# Shaping a minibinder against an FAD-binding FR-type domain protein

Our target is an FAD-binding FR-type domain-containing protein from Pseudomonadota.

Target sequence: MTNKDIIFEEKAEIVDQVKFESDQFVTIVKAEKSSQTAKPGQFAFVECGGDTLLRRPLSYLRSSKEDGTVEFMYKTVGQGLESLSQLKKGDAIKIMGPIGNGFTIPSGKESAILIGGGVGIPPVLFMGEEIKETKHGINLVAFFGSEIPFPFETCDSNLDMPGTDLSVNKTIDDMEKLSIPCRLSSQAGYEGCHLGYVTELAKSFIETLSDAEKTETIIYACGPESMLEAVAKLAKEDQLDCVLSLEEYMACAIGGCAGCTVKVLEDGHERMKRVCVDGPVFDAEQLYF

Starting minibinder: STREAFREFAEENAGLSIAELERLNQDFLDELLRSDDPDEKAAFIREAIFAAIMVDQKAAAQQ

The two are predicted to dock like this:
Amino acid sequence: MTNKDIIFEEKAEIVDQVKFESDQFVTIVKAEKSSQTAKPGQFAFVECGGDTLLRRPLSYLRSSKEDGTVEFMYKTVGQGLESLSQLKKGDAIKIMGPIGNGFTIPSGKESAILIGGGVGIPPVLFMGEEIKETKHGINLVAFFGSEIPFPFETCDSNLDMPGTDLSVNKTIDDMEKLSIPCRLSSQAGYEGCHLGYVTELAKSFIETLSDAEKTETIIYACGPESMLEAVAKLAKEDQLDCVLSLEEYMACAIGGCAGCTVKVLEDGHERMKRVCVDGPVFDAEQLYF
Amino acid sequence: STREAFREFAEENAGLSIAELERLNQDFLDELLRSDDPDEKAAFIREAIFAAIMVDQKAAAQQ
């Protein structure tokens, strides 16, 4: 975040809330300023409604400039998010954002790989939509992992995914509608998902690429630290450019951990950066795991 | 460290009620909106998150 970045406070009307298994929600709000300015990898402080002034940090899941809407995904953890989940269409909440440095559209790349884990799925799902809207002709694939049920509608995919076993056939409906091949993983063993880690799916896909194709491919990833470490290692071994969002470090306030500093390599020097202001998005080569 | 910073925040504010912590959360965000200093912004963002975590912890302890 730079001194020139503008953070807005705005009143946002709830357009819809969709409940998923394990007390997970997707909330759609009318928010003109956020819809025009939010980038993938940014977050907002969202008012929880009811009798509380509490605002919780939530990543933007989606933006529609045309509809003037943004979306957030959350799991009800604690009183605040439970209050938010009780709000109805037409209720209004304040949101304050966008906050953080987001992902940027790839320059000079023919392909991108989106890797999201858990509460880190929203930034990379949003990235896929942003690329589709602004840079036609980029080849996209996505791999999402979750240890609890996915908070999205799923379906059988009709899109090929090189390197992936045919029995791994479930995708996110939204990705399928965008014609983005997507496959899912979980250690919980959900039907049609890869039993294991999302990075195993990504590795199998990457192994189908030629060296030339790898140089034209960039990875965008957000998720738990262990996933990001594995993604960074994979990118280094196969010489792919890779950008990581550490937003999950901040968003795990839903699960208990918030706001971190990280050590980076910048211009040949080690520096400490604050995830919420200097990140959450960093080049993988700069990070120490 | 962030965990150490949260511990210090929690000890300093241990006596606050849920309502007082919610006010603190709002107050930090009001300061964030007015700030032009990146270091202040980072601190306000972190402290707003800390207050929210404490609200959740106190609510859970009262059940």

Every structure we discuss, and every effect on binding, comes from computation rather than experiment.

## Step 1: I45M

We begin with I45M, in the binder's third helix, which is predicted to bind more weakly than its parent, the starting design. The isoleucine rests against the target's Phe45 and Cys276. Methionine keeps both partners and also reaches the target's Ile99, but the binder's Leu32 leaves target Met96, and its Ala48 leaves target Phe45. Perhaps the longer, more flexible chain unsettles the packing around it. We keep the isoleucine.

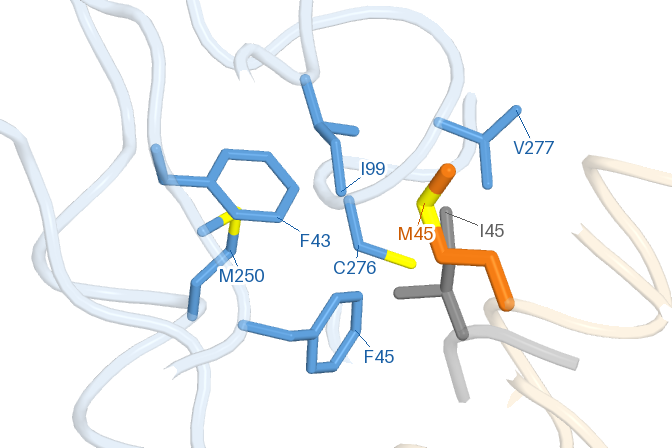
I45M beside target Phe45, Ile99 and Cys276, with the old side chain in gray, the new one in orange and the target's residues in blue. Dashes in these pictures mark polar contacts in a single prediction; the text counts only contacts that most of the models share.

## Step 2: I49V

One turn along the helix, I49V is predicted to be tolerated, with essentially no change in binding. Isoleucine lies against the target's Phe45 and Pro57, while valine, a carbon smaller, reaches only Phe45. Elsewhere, the binder's Leu32 picks up target Ile7. The proline contact seems dispensable for this position, but nothing is gained overall, so the parent stays.

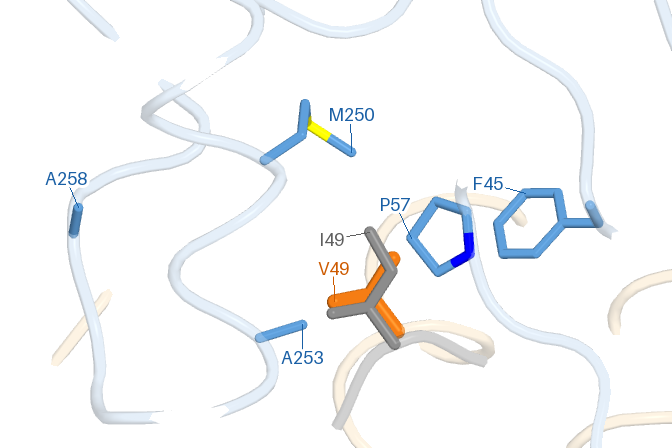
I49V with target Phe45, Pro57 and Ala253.

## Step 3: E22D

In the second helix, E22D is predicted to destabilize the complex severely. Glutamate hydrogen-bonds to the target's Thr52 and lies against Thr52 and Leu54. Aspartate still touches both, adds Leu53, and bonds to the backbone of the two leucines, but it gives up the hydrogen bond to Thr52. Contacts also rearrange in the binder's first helix, where Thr2 leaves target Gly259 and Arg3 meets target Ala258.

The charge is the same, so the likely issue is reach: the shorter acid finds other partners, and they do not appear to compensate. Glu22 remains.

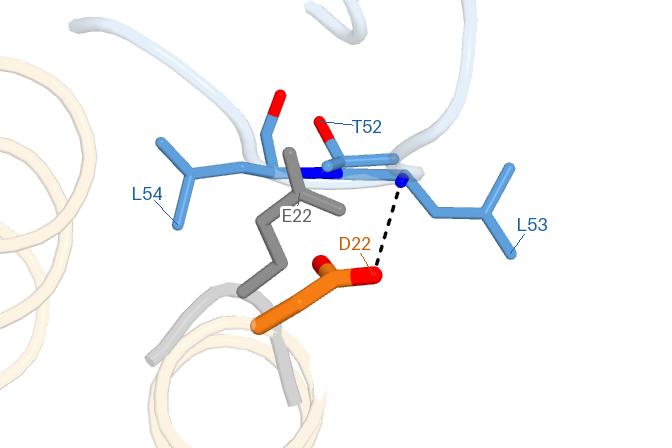
E22D alongside target Thr52, Leu53 and Leu54.

## Step 4: P38A

P38A, near the start of the third helix, leaves predicted binding about where it was. Proline only grazes the target's Arg274 and Val277, and alanine does the same. The binder's Leu32 again meets target Ile7, without evident benefit. The proline ring apparently is not essential here, and a methyl group offers little in its place. The parent is unchanged.

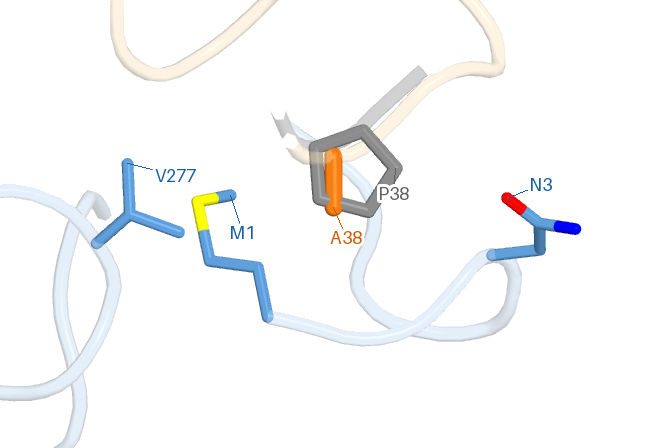
P38A near target Met1, Asn3 and Val277.

## Step 5: P38V

At the same position, P38V is predicted to bind more tightly. Where proline hardly met the target, valine settles against Met1 and Val277, and its backbone hydrogen-bonds to the target's Asn3. The binder's Lys41 also gains a hydrogen bond to the backbone of target Asp5, and its Leu32 touches target Ile7.

Alanine made no difference, so removing proline is not enough. The branched hydrophobic side chain probably supplies the bulk needed to engage the target's N-terminal segment. This variant becomes the parent.

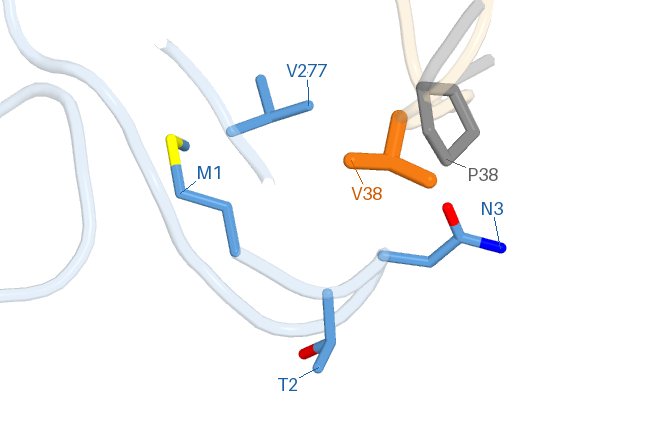
P38V with target Met1, Thr2, Asn3 and Val277.

## Step 6: Q26E

Back in the second helix, Q26E is predicted to be harmless, though no improvement. Glutamine leans on the target's Leu53 and hydrogen-bonds to its backbone and to Arg55. Glutamate merely brushes Leu53, and the binder's Glu22 loses its packing against target Thr52.

You might expect an acid to pair with the nearby arginine, but no salt bridge appears. The contacts do not explain why these losses cost so little. We stay with the parent.

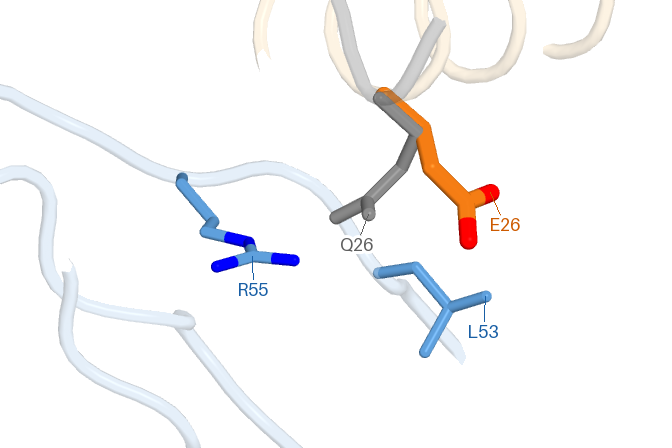
Q26E next to target Leu53 and Arg55.

## Step 7: D56L

D56L, late in the third helix, is predicted to be highly damaging. In the parent, aspartate forms a salt bridge with the target's Arg56, sits against Gly78 and hydrogen-bonds to the backbone of Gln79. With leucine, the binder cannot be placed reliably, so we have no new contacts to interpret. Leucine can make neither polar interaction with its side chain, which suggests that this site needs the acid. Asp56 stays.

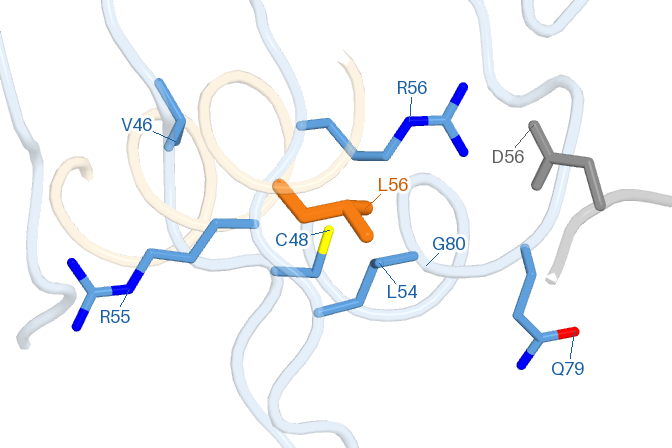
D56L laid onto the parent's pose, with target Leu54, Arg56, Gln79 and Gly80.

## Step 8: V55S

Next door, V55S comes out far behind in the prediction. Valine makes a hydrophobic contact with the target's Leu54, and the serine variant has no trustworthy docked arrangement. A small hydroxyl-bearing side chain would cover that leucine poorly, which is a plausible cause. Notice that these neighboring binder positions seem to need opposite chemistry, nonpolar at 55 and charged at 56. We retain the valine.

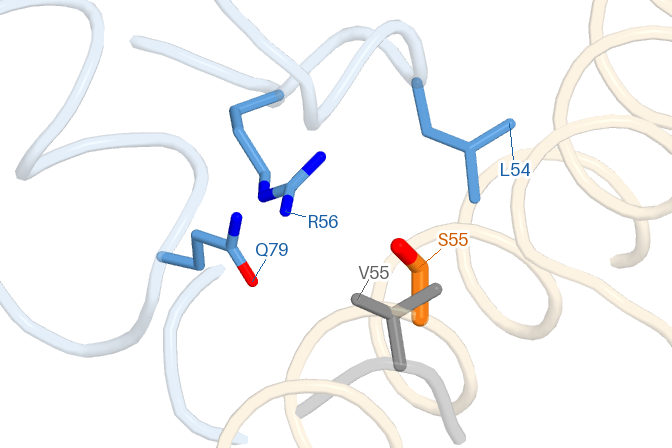
V55S with target Leu54, Arg56 and Gln79.

## Step 9: Q26N

With Q26N, the design comes out ahead in the prediction. Asparagine preserves what glutamine did, touching the target's Leu53 and hydrogen-bonding to its backbone and to Arg55. The new feature is one helical turn away, where the binder's Asp30 forms a salt bridge with target Arg55.

The shorter amide may leave room for that charge pair while holding on to its own partners. Glutamate, which is as long as glutamine, produced no such bridge. Asn26 joins Val38 in the new parent.

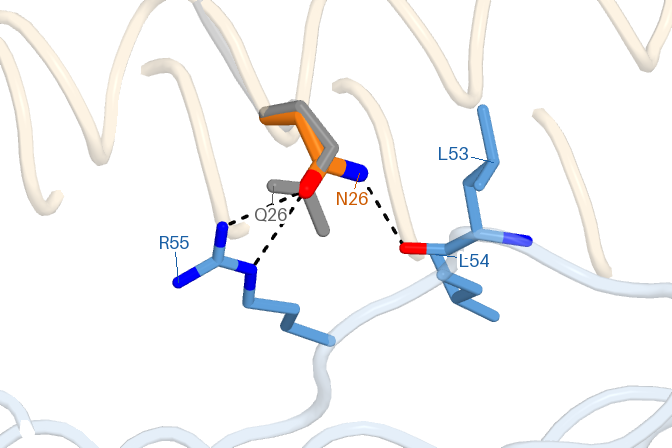
Q26N beside target Leu53, Leu54 and Arg55.

## Step 10: F50H

F50H, in the middle of the third helix, is predicted to be very harmful. Phenylalanine has only a glancing contact with the target's Ala258, yet the histidine variant yields no dependable model of the complex. So faint a contact does not explain so large an effect. The hydrophobic ring may support the binder's own fold, though that is conjecture. The mutation is dropped.

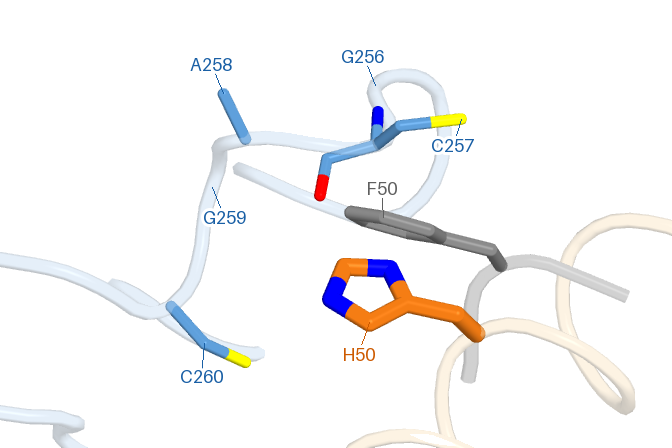
F50H near the target segment from Gly256 to Cys260.

## Step 11: E22V

Returning to the second helix, E22V is predicted to bind much more weakly. In this parent, glutamate touches the target's Thr52 and hydrogen-bonds both to it and to the backbone of Leu53. With valine, the binder's position on the target becomes uncertain. Valine is shorter and its side chain cannot hydrogen-bond, so this result and the aspartate result both point toward a need for a polar group at glutamate's reach. Glu22 is kept.

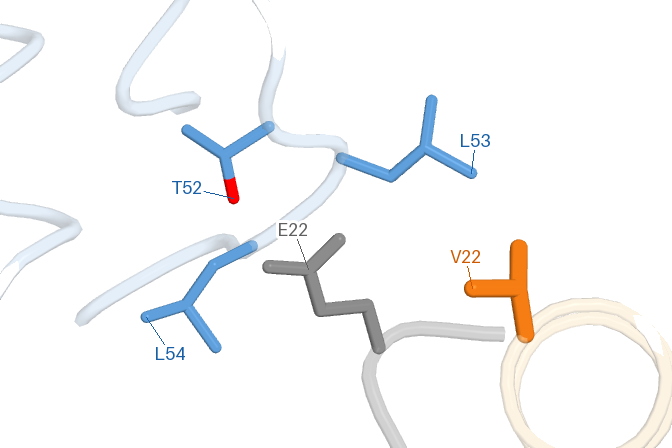
E22V laid onto the parent's pose, with target Thr52, Leu53 and Leu54.

## Step 12: A52M

A52M, in the third helix, is predicted to stabilize the complex. Alanine scarcely reaches the target's Leu54, Arg55 and Arg56, whereas methionine lies against Leu54, Arg56 and Pro57. Around it, the binder's Glu22 gains contact with target Leu54, its Val55 meets target Gln79, and its Asp56 hydrogen-bonds to that glutamine's backbone. In exchange, binder Ala48 and Ile49 lose target Phe45 and Pro57, respectively.

The long nonpolar chain probably fills space that alanine left empty. Compare methionine at binder position 45, where it replaced a residue that was already well packed and the prediction worsened. We carry Met52 forward with Asn26 and Val38.

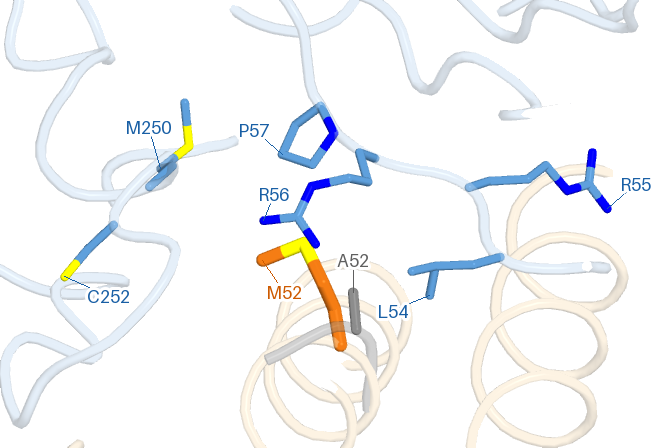
A52M with target Leu54, Arg55, Arg56 and Pro57.

## Step 13: R46K

Also in the third helix, R46K is predicted to be tolerated, with no real gain or loss. Arginine rests against the target's Cys260, and so does lysine. Both are long and positively charged, and neither makes a salt bridge to the target, so arginine's guanidinium group seems to have no special role. The parent stands.

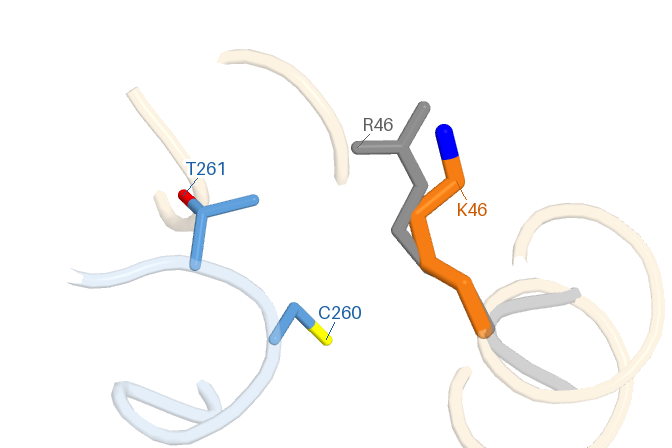
R46K beside target Cys260 and Thr261.

## Step 14: E22D

Now E22D is made in the parent carrying Asn26, Val38 and Met52, and it is again predicted to be severely damaging. Glutamate hydrogen-bonds to the target's Thr52 and contacts Thr52 and Leu54, while aspartate only skims Leu53 and Leu54. The binder shifts on the target, its Asp30 loses the salt bridge to target Arg55, and its Val38 leaves target Met1 and Asn3.

The details differ from step 3, but the Thr52 hydrogen bond disappears both times, suggesting that it helps hold the binder in register. We keep the glutamate.

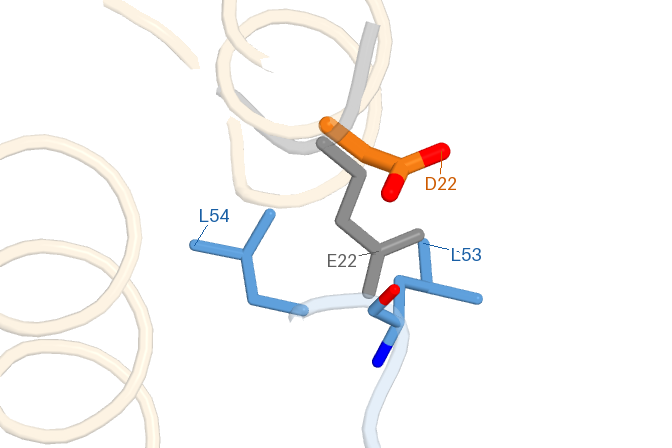
E22D with target Leu53 and Leu54, the parent binder laid onto the new pose.

## Step 15: F6W

In the first helix, F6W comes out level with the parent in the prediction. Phenylalanine lightly brushes the target's Ala258, and tryptophan just as lightly brushes Gly255. The backbone of binder Asn26 gains a hydrogen bond to target Arg55, with no apparent payoff. Neither ring really engages the target, which may be why the extra size matters so little. The mutation is not adopted.

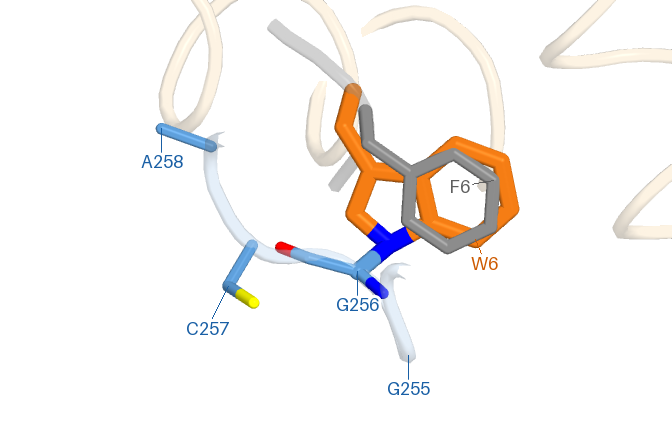
F6W near the target segment from Gly255 to Ala258.

## What this target wants from a binder

The best design is the one from step 12, combining Q26N, P38V and A52M. It is predicted to bind much more tightly than the starting design, and its interface is modelled with confidence.

Final sequence: STREAFREFAEENAGLSIAELERLNNDFLDELLRSDDVDEKAAFIREAIFAMIMVDQKAAAQQ

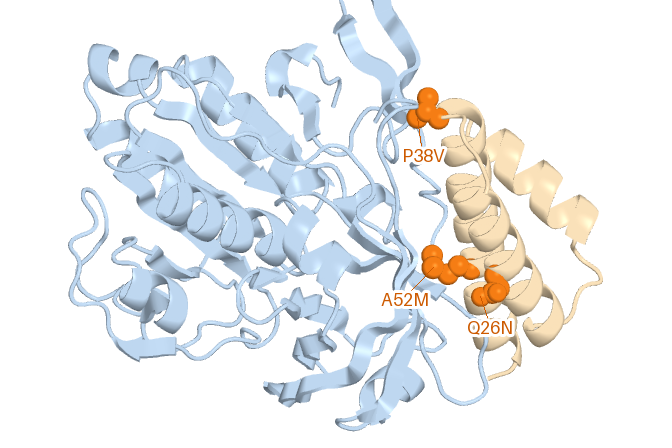
The whole final complex, with the target in pale blue, the binder in pale orange and the side chains that differ from the start as orange spheres.

The predictions favor a binder that surrounds the target's stretch from Thr52 to Pro57 with well-matched side chains. On the polar side, that means a full-length glutamate at binder position 22 for target Thr52, and an aspartate at 56 for target Arg56. A short amide at 26 engages target Leu53 and Arg55 and may let binder Asp30 pair with that arginine.

On the nonpolar side, they favor valine at 55 against target Leu54, methionine at 52 reaching target Pro57, and valine at 38 between target Met1 and Val277. The target's Phe45 is covered by binder Leu29, which was never varied, by isoleucine at 45, and by isoleucine or valine at 49. Binder positions 6 and 46 accept the similar residues tried there.

The changes they disfavor are shortening Glu22 or making it hydrophobic, replacing Asp56 with a nonpolar residue, putting a small polar residue at 55, and lengthening Ile45 to methionine. They also favor keeping the binder's Phe50, even though it hardly meets the target. Added bulk is predicted to help where a small side chain falls short of the target's surface and its replacement makes real contact.